Student: The target is the heme utilization carrier protein HutX from Gammaproteobacteria: MNSELTLSDRIGELLASQPMIRPVEIAKQLGVSEWVVVSQFSADEFTALPGRMAQSILESISDWGKVTTIIEVKGFVFEFKDAFPKGKLGFGYYNLQGSGGGLEGHLKLDAVTDIALLSRPLRGKETHAIIFYAEDGTCIFKIYLGRDEEGRILPHQIAAFHALKEGKNVV

The starting minibinder is: SMSLKQWIAAWEAKLKKLQAKLKAAEAAGGGNEKEIELLKMSILITKLIIKYMHEVLPKMEASGISGDANQ

Structure prediction before any mutation:
Amino acid sequence: MNSELTLSDRIGELLASQPMIRPVEIAKQLGVSEWVVVSQFSADEFTALPGRMAQSILESISDWGKVTTIIEVKGFVFEFKDAFPKGKLGFGYYNLQGSGGGLEGHLKLDAVTDIALLSRPLRGKETHAIIFYAEDGTCIFKIYLGRDEEGRILPHQIAAFHALKEGKNVV
Amino acid sequence: SMSLKQWIAAWEAKLKKLQAKLKAAEAAGGGNEKEIELLKMSILITKLIIKYMHEVLPKMEASGISGDANQ
């Protein structure tokens, strides 16, 4: 009987019993939003940024080189392994202007209320992600730092990721 | 693939372009306060990226220095 367990304790128990469990699955099992789940991770693993930084962050990422952009909708997972495209404001959207058939789209950046910088090992591999959350605490999409051909995270992108962490006090 | 020094040079060039855009936006007068805010945020992020890239560079050069130990 676990009547006194905190949310953090319940997350820890799930991670111990299911080491490969994802934050979205933890959120579903515990009946909370994904934002609430990642917010319980330690300061070494999780940094919060305000959603109003979304445009400046995406403009910066477009110059980081190759990244992995992930969109998950109802279990459908789309992965785009390219430089994040440049964008241009218009008609209430940040309009991605991919070239050569890359990632294109229209981003309603005003829908982003919170951004997570998440650093957690995944299957024993160092992993860093920038995750964009809606007002209801659900994930809109994610950008993972890129890797070289040996599977190591690109050092210039690690430097840029740390810069975002320090930049949380911009506002 | 680019070296870390080449990345630093590219980010310094980006910083210069952003600073010129901010100067132009400030000279244009009112009605562009959101653009100025976004430019200031982008400049801060870019300066921090350059800072962290410089912190990584000496570690890579120190590794190369130990490779020349035949002297």

Where do they meet?

Tutor: Mainly on two helical stretches of the target, Arg52 to Trp64 and Pro155 to Val170. The binder's first helix lies against target Asp63, Trp64 and His156, and its second runs along both stretches. All structures and binding effects here are computed, not measured. Each mutant alters the parent, meaning the best binder design so far.

Student: On the second helix, Leu38 touches target Gln55, Ile45 target Ser56 and Leu164, and Leu48 target Ala163 and Glu166. Is Leu38Asp+Ile45Met+Leu48Ile a gain or a loss?

Tutor: A large predicted loss, with no reliable bound structure. Disturbed nonpolar packing is plausible, but no single mutation can be blamed.

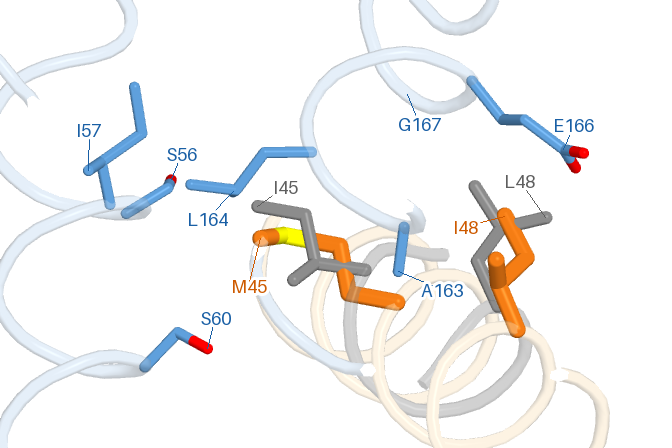
Ile45Met and Leu48Ile near target Ser56, Leu164 and Glu166, with old side chains gray, new ones orange and target residues blue. Only one of the repeated predictions is pictured each time, with dashes for its possible hydrogen bonds; some don't hold up in repeat predictions, and the text doesn't count them.

Student: Ser42 grazes target Ser56 and Glu59, Ile49 meets target Ala160 and Ala163, and Lys51 pairs with target Glu166. Does Ser42Tyr+Ile49Met+Lys51Ala retain, exceed or fall short of the parent's binding?

Tutor: It is predicted to retain it, and the parent stays. Tyr42 hydrogen-bonds to target Glu59 and Asp63, and Met49 reaches target Trp64, perhaps offsetting the lost salt bridge.

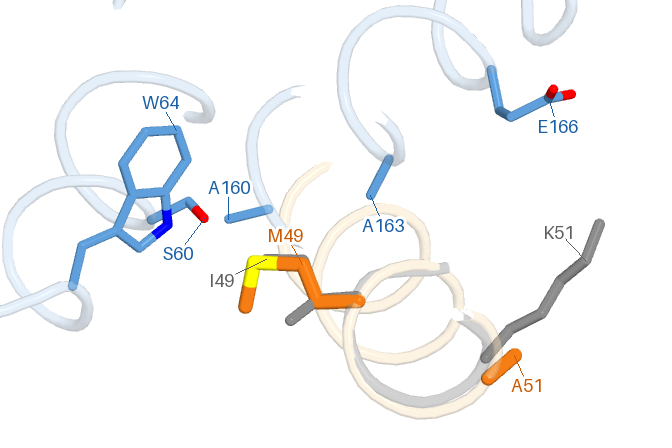
Ile49Met and Lys51Ala with target Trp64, Ala160, Ala163 and Glu166.

Student: Lys14 forms a salt bridge with target Asp63, and Tyr52 lies on target Ala159, His162 and Ala163, hydrogen-bonding to Glu166. Does Lys14Leu+Ile45Leu+Tyr52His enhance or reduce affinity?

Tutor: It is expected to do neither, so the parent stands. Leu45 keeps isoleucine's partners and His52 keeps the hydrogen bond. Leu14 gives up the salt bridge, which seems dispensable here.

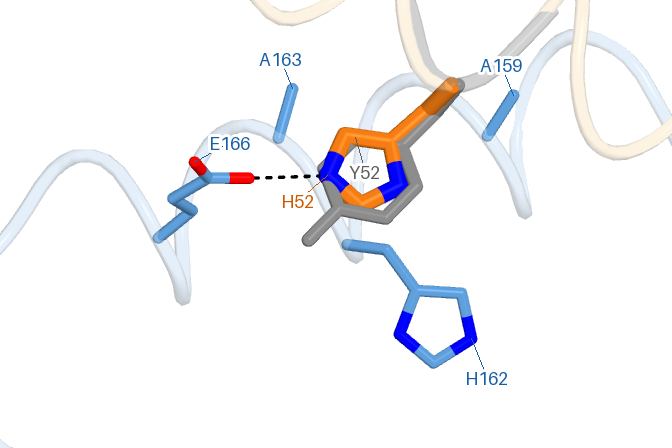
Tyr52His with target Ala159, His162, Ala163 and Glu166.

Student: Met41 rests on target Met53, Ser56 and Val171. Is Leu38Tyr+Met41Thr+Leu48Asp a stronger binder?

Tutor: No, it is predicted to be far weaker and finds no dependable placement. Asp48 would bring a negative charge beside target Glu166, though the other mutations may contribute.

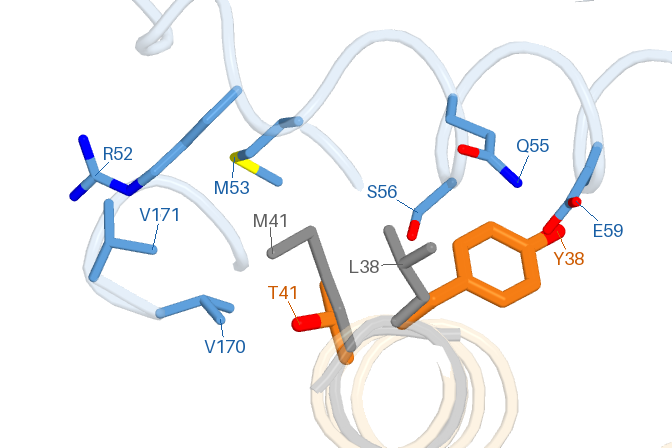
Met41Thr and Leu38Tyr laid onto the parent's pose, near target Met53, Gln55 and Ser56.

Student: Ala10, on the first helix, has no steady partner. How does Ala10Phe alter recognition?

Tutor: Predicted recognition improves, and this becomes the parent. The ring packs against target Asp63, probably covering surface that alanine cannot reach.

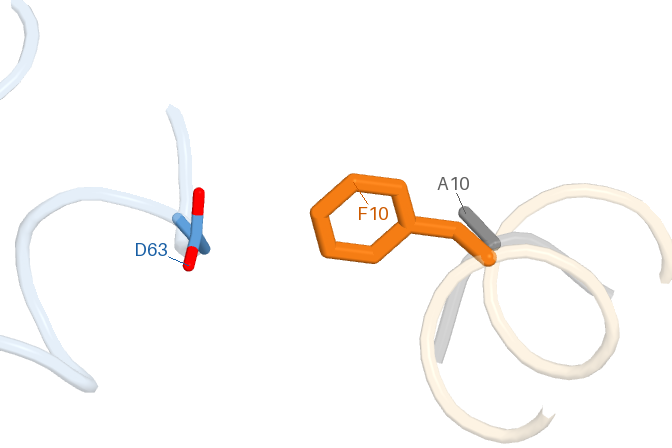
Ala10Phe beside target Asp63.

Student: Taking that ring along with the residues on target Gln55 and Glu166, is Phe10Tyr+Leu38Val+Tyr52Phe a gain or a loss?

Tutor: A loss, by prediction. Tyr10 hydrogen-bonds to target Asp63, and Val38's backbone to target Ser56. But target Glu166 loses both its hydrogen bond from position 52 and its bridge to binder Lys51, which may outweigh those additions.

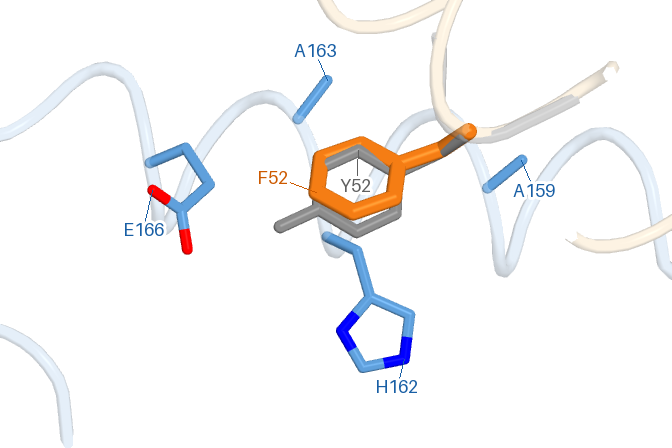
Tyr52Phe with target Ala159, His162, Ala163 and Glu166.

Student: Trp7 touches target Trp64 and hydrogen-bonds to His156, while Trp11 covers target Asp63 and Trp64. How does Trp7Tyr+Trp11Tyr+Met41Glu compare with the parent?

Tutor: Its modelled binding falls short. Glu41 gains a salt bridge to target Arg52, yet neither tyrosine packs on target Trp64. Uncovering that ring may be the cost.

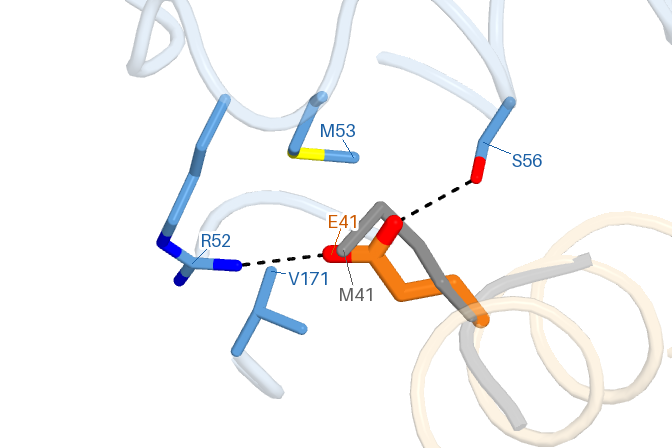
Met41Glu with target Arg52, Met53 and Ser56.

Student: Trp7Leu+Leu48Val changes residues lying on target Trp64, His156, Ala163 and Glu166. Enhancing or reducing?

Tutor: It is expected to reduce affinity sharply. Val48 keeps its partners, but Leu7 loses target Trp64 and the hydrogen bond to His156, and binder Lys51 loses its bridge. Position 7 may need a ring with a hydrogen-bond donor.

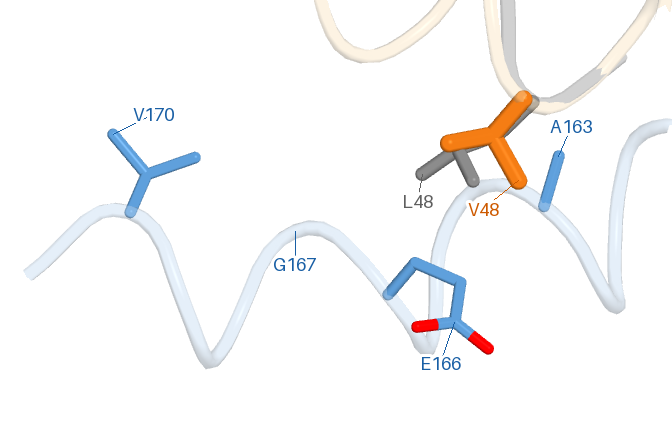
Leu48Val with target Ala163, Glu166 and Val170.

Student: Leu44 touches target Val170, and binder Met60 touches target Pro155. Is Met41Ser+Leu44Phe+Met60Val stronger?

Tutor: No, weaker in the prediction. Phe44 and Val60 keep those partners, but Ser41 only brushes target Ser56, and binder Leu38 and Ile45 lose their packing. The second helix seems to loosen.

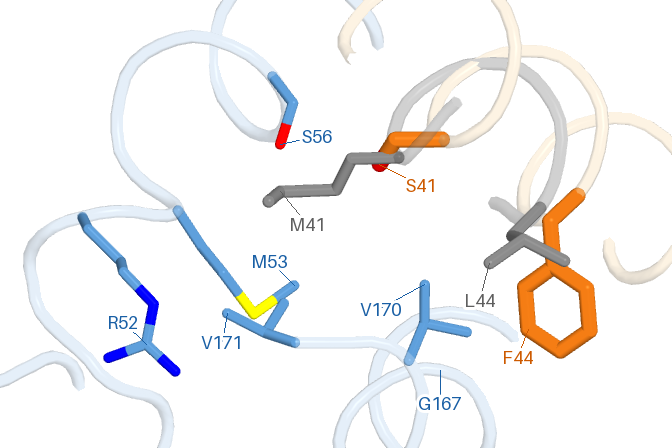
Met41Ser and Leu44Phe with target Met53, Ser56 and Val170.

Student: Ser42 sits lightly against target Ser56 and Glu59. What does Ser42Asp do to recognition?

Tutor: Predicted recognition worsens greatly. Asp42 hydrogen-bonds to target Ser56 but lies close to Glu59, so repulsion between the carboxylates probably dominates.

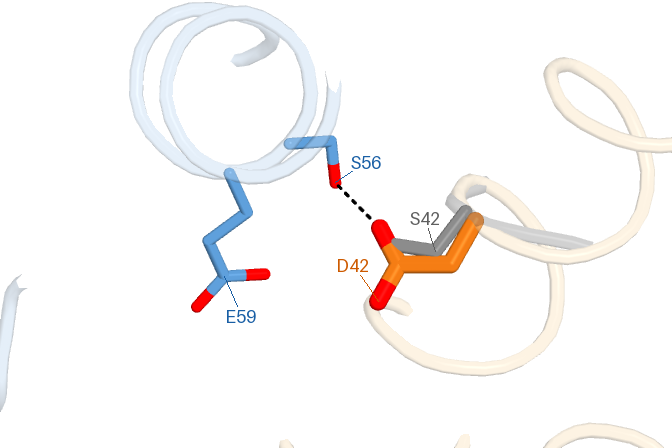
Ser42Asp with target Ser56 and Glu59.

Student: Glu37 skims target Arg52, next to the packing of Leu38 and Ile45. Is Glu37Leu+Leu38Gln+Ile45Ala a gain or a loss?

Tutor: A predicted loss. None of the new residues holds a steady contact, and binder Met41 leaves target Met53 and Ser56. Alanine is probably too short to reach target Leu164.

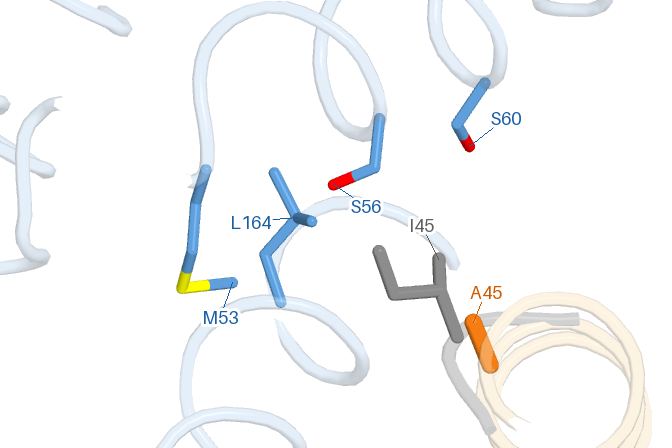
Ile45Ala with target Met53, Ser56 and Leu164.

Student: Binder Val56 just brushes target Pro155 and Ala159, and Pro58 has no steady partner. How does Val56Thr+Pro58Ala compare?

Tutor: It exceeds the parent's predicted binding and replaces it. The contacts at both positions are unchanged and don't explain why. Removing proline might favor the binder's helix, but that is conjecture.

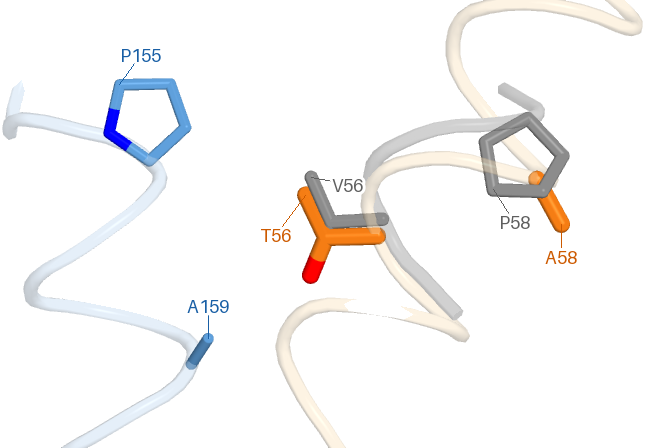
Val56Thr and Pro58Ala near target Pro155 and Ala159.

Student: Trp11 still covers target Asp63 and Trp64, and Ser42 still grazes target Glu59. Is Trp11Phe+Ser42Asp enhancing or reducing?

Tutor: Reducing is the expectation. Phe11 keeps only target Asp63, while binder Trp7 picks up Trp64. Asp42 again faces a like charge.

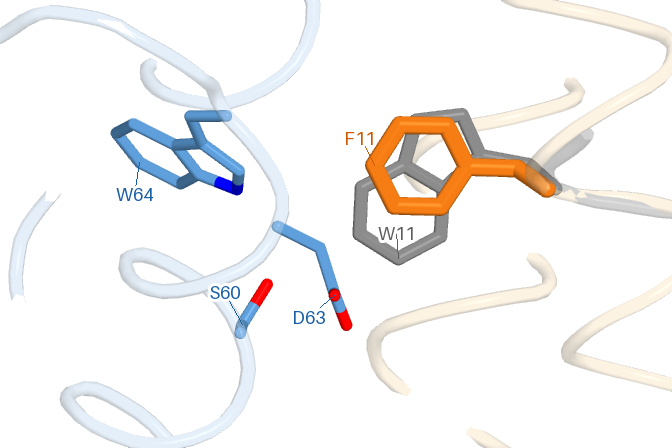
Trp11Phe with target Ser60, Asp63 and Trp64.

Student: Is Ser42Asp alone, at that same spot, stronger than this parent?

Tutor: No, it is predicted to be weaker, again bonding to target Ser56 beside Glu59. Aspartate suffices for a loss, so the previous mutant says little against Phe11.

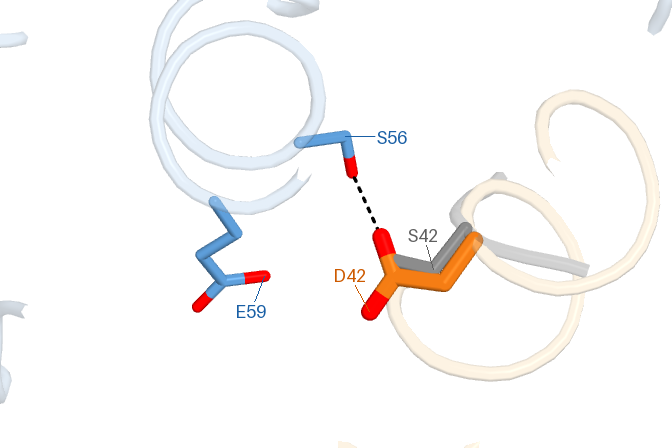
Ser42Asp on the updated parent, with target Ser56 and Glu59.

Student: Phe10 lies on target Asp63, and Ile45 on target Ser56 and Leu164. How does Phe10His+Ser42Thr+Ile45Met alter recognition?

Tutor: It worsens in the model. His10 hardly reaches Asp63, Thr42 has no steady partner, and Met45 trades target Ser56 for Gly167. Binder Leu38 and Met41 lose their packing, suggesting a shifted helix.

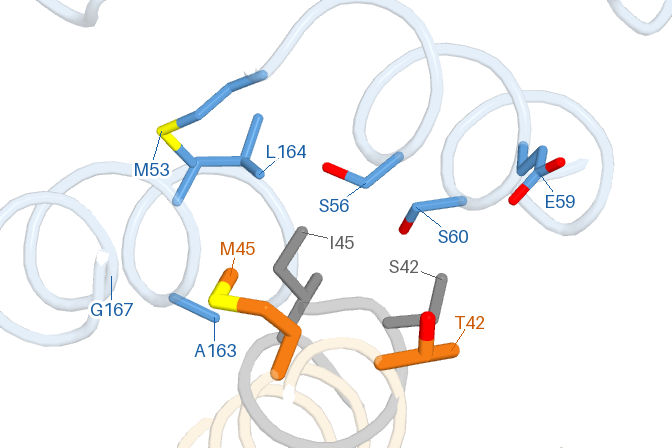
Ile45Met and Ser42Thr with target Ser56, Glu59, Leu164 and Gly167.

Student: Phe10 and Lys14 both meet target Asp63, and Lys14 also lies near target Lys86. Is Phe10Glu+Lys14Leu+Ile45Leu a gain or a loss?

Tutor: A computed loss. Glu10 makes no steady contact, Leu14 touches Asp63 without a salt bridge, and Leu45 sits on target Ala163 and Leu164. Both leucines appeared in a neutral mutant, so suspicion falls on swapping the ring for an acid near Asp63.

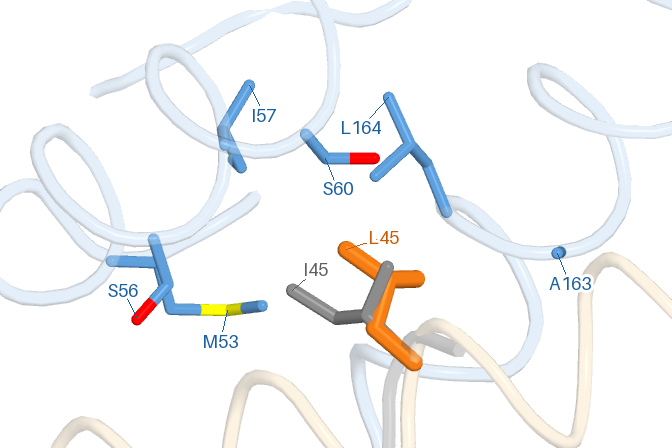
Ile45Leu with target Ser56, Ala163 and Leu164.

Student: In this parent, Trp7 holds target His156, Trp11 target Asp63 and Trp64, and Leu38 target Gln55. How does Trp7Tyr+Trp11Phe+Leu38Val compare?

Tutor: It exceeds the parent in predicted binding and takes its place. Tyr7 packs on target Trp64 and His156, hydrogen-bonding to the former's backbone and to the latter. Phe11 keeps Asp63, and Val38 keeps Gln55 while its backbone bonds to target Ser56. Each mutation appeared earlier in a losing mutant, so context seems to matter, and none earns sole credit.

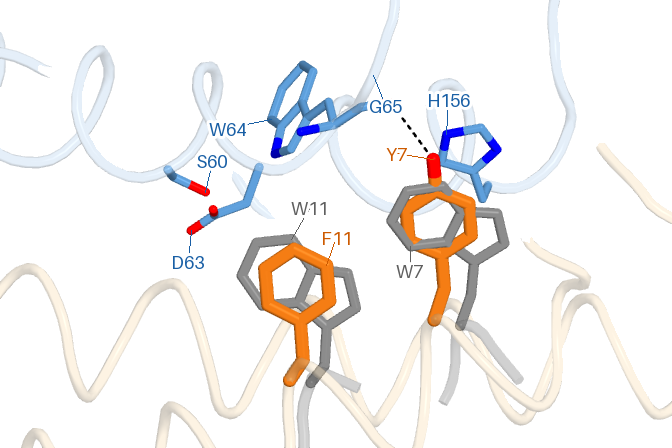
Trp7Tyr and Trp11Phe with target Asp63, Trp64 and His156.

Student: Leu4 touches target His156, Phe11 target Asp63, and Ile45 target Met53, Ser56 and Leu164. Is Leu4His+Phe11Asn+Ile45Val enhancing or reducing?

Tutor: It is expected to be strongly reducing. His4 moves to target Pro155, Asn11 has no steady partner, and Val45 keeps only Leu164. Thinner packing on both helices is the likely cause.

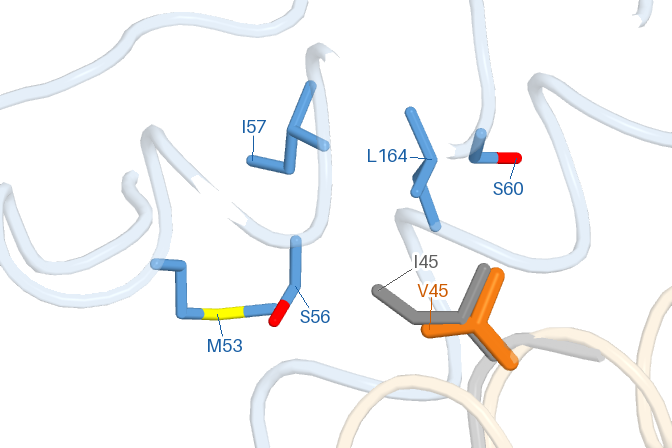
Ile45Val with target Met53, Ser56 and Leu164.

Student: Which design comes out best overall?

Tutor: The one carrying Trp7Tyr+Ala10Phe+Trp11Phe+Leu38Val+Val56Thr+Pro58Ala. It is predicted to bind far better than the start, with a confidently modelled interface: SMSLKQYIAFFEAKLKKLQAKLKAAEAAGGGNEKEIEVLKMSILITKLIIKYMHETLAKMEASGISGDANQ

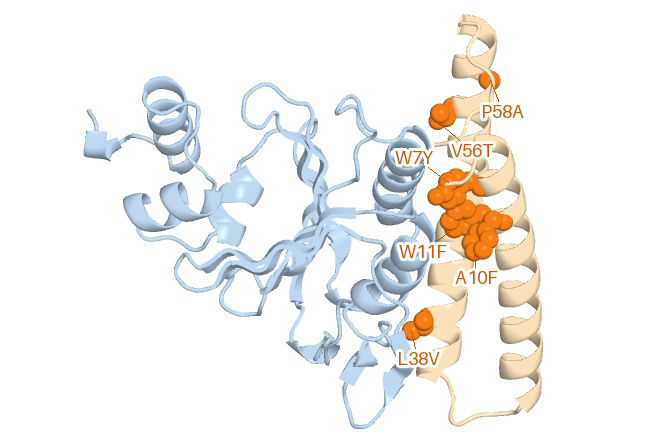
The final complex, with the target pale blue, the binder pale orange and side chains that differ from the start as orange spheres.

Student: So what does this target want from a binder?

Tutor: On the first helix, the predictions favor a hydrogen-bonding aromatic at 7, against target Trp64 and His156, and aromatic rings at 10 and 11 over target Asp63. On the second, they favor nonpolar side chains: valine at 38 on target Gln55, methionine at 41 on target Met53, isoleucine or perhaps leucine at 45 on target Leu164, and leucine at 48 and isoleucine at 49 around target Ala163. Position 52 appears to suit a ring that can hydrogen-bond to target Glu166.

They disfavor aspartate at 42, beside target Glu59. Less certainly, since those mutations come in groups, they disfavor acids at 10 and 48 and smaller side chains at 41 and 45. An added hydrogen bond or salt bridge does not reliably make up for lost packing or a nearby like charge.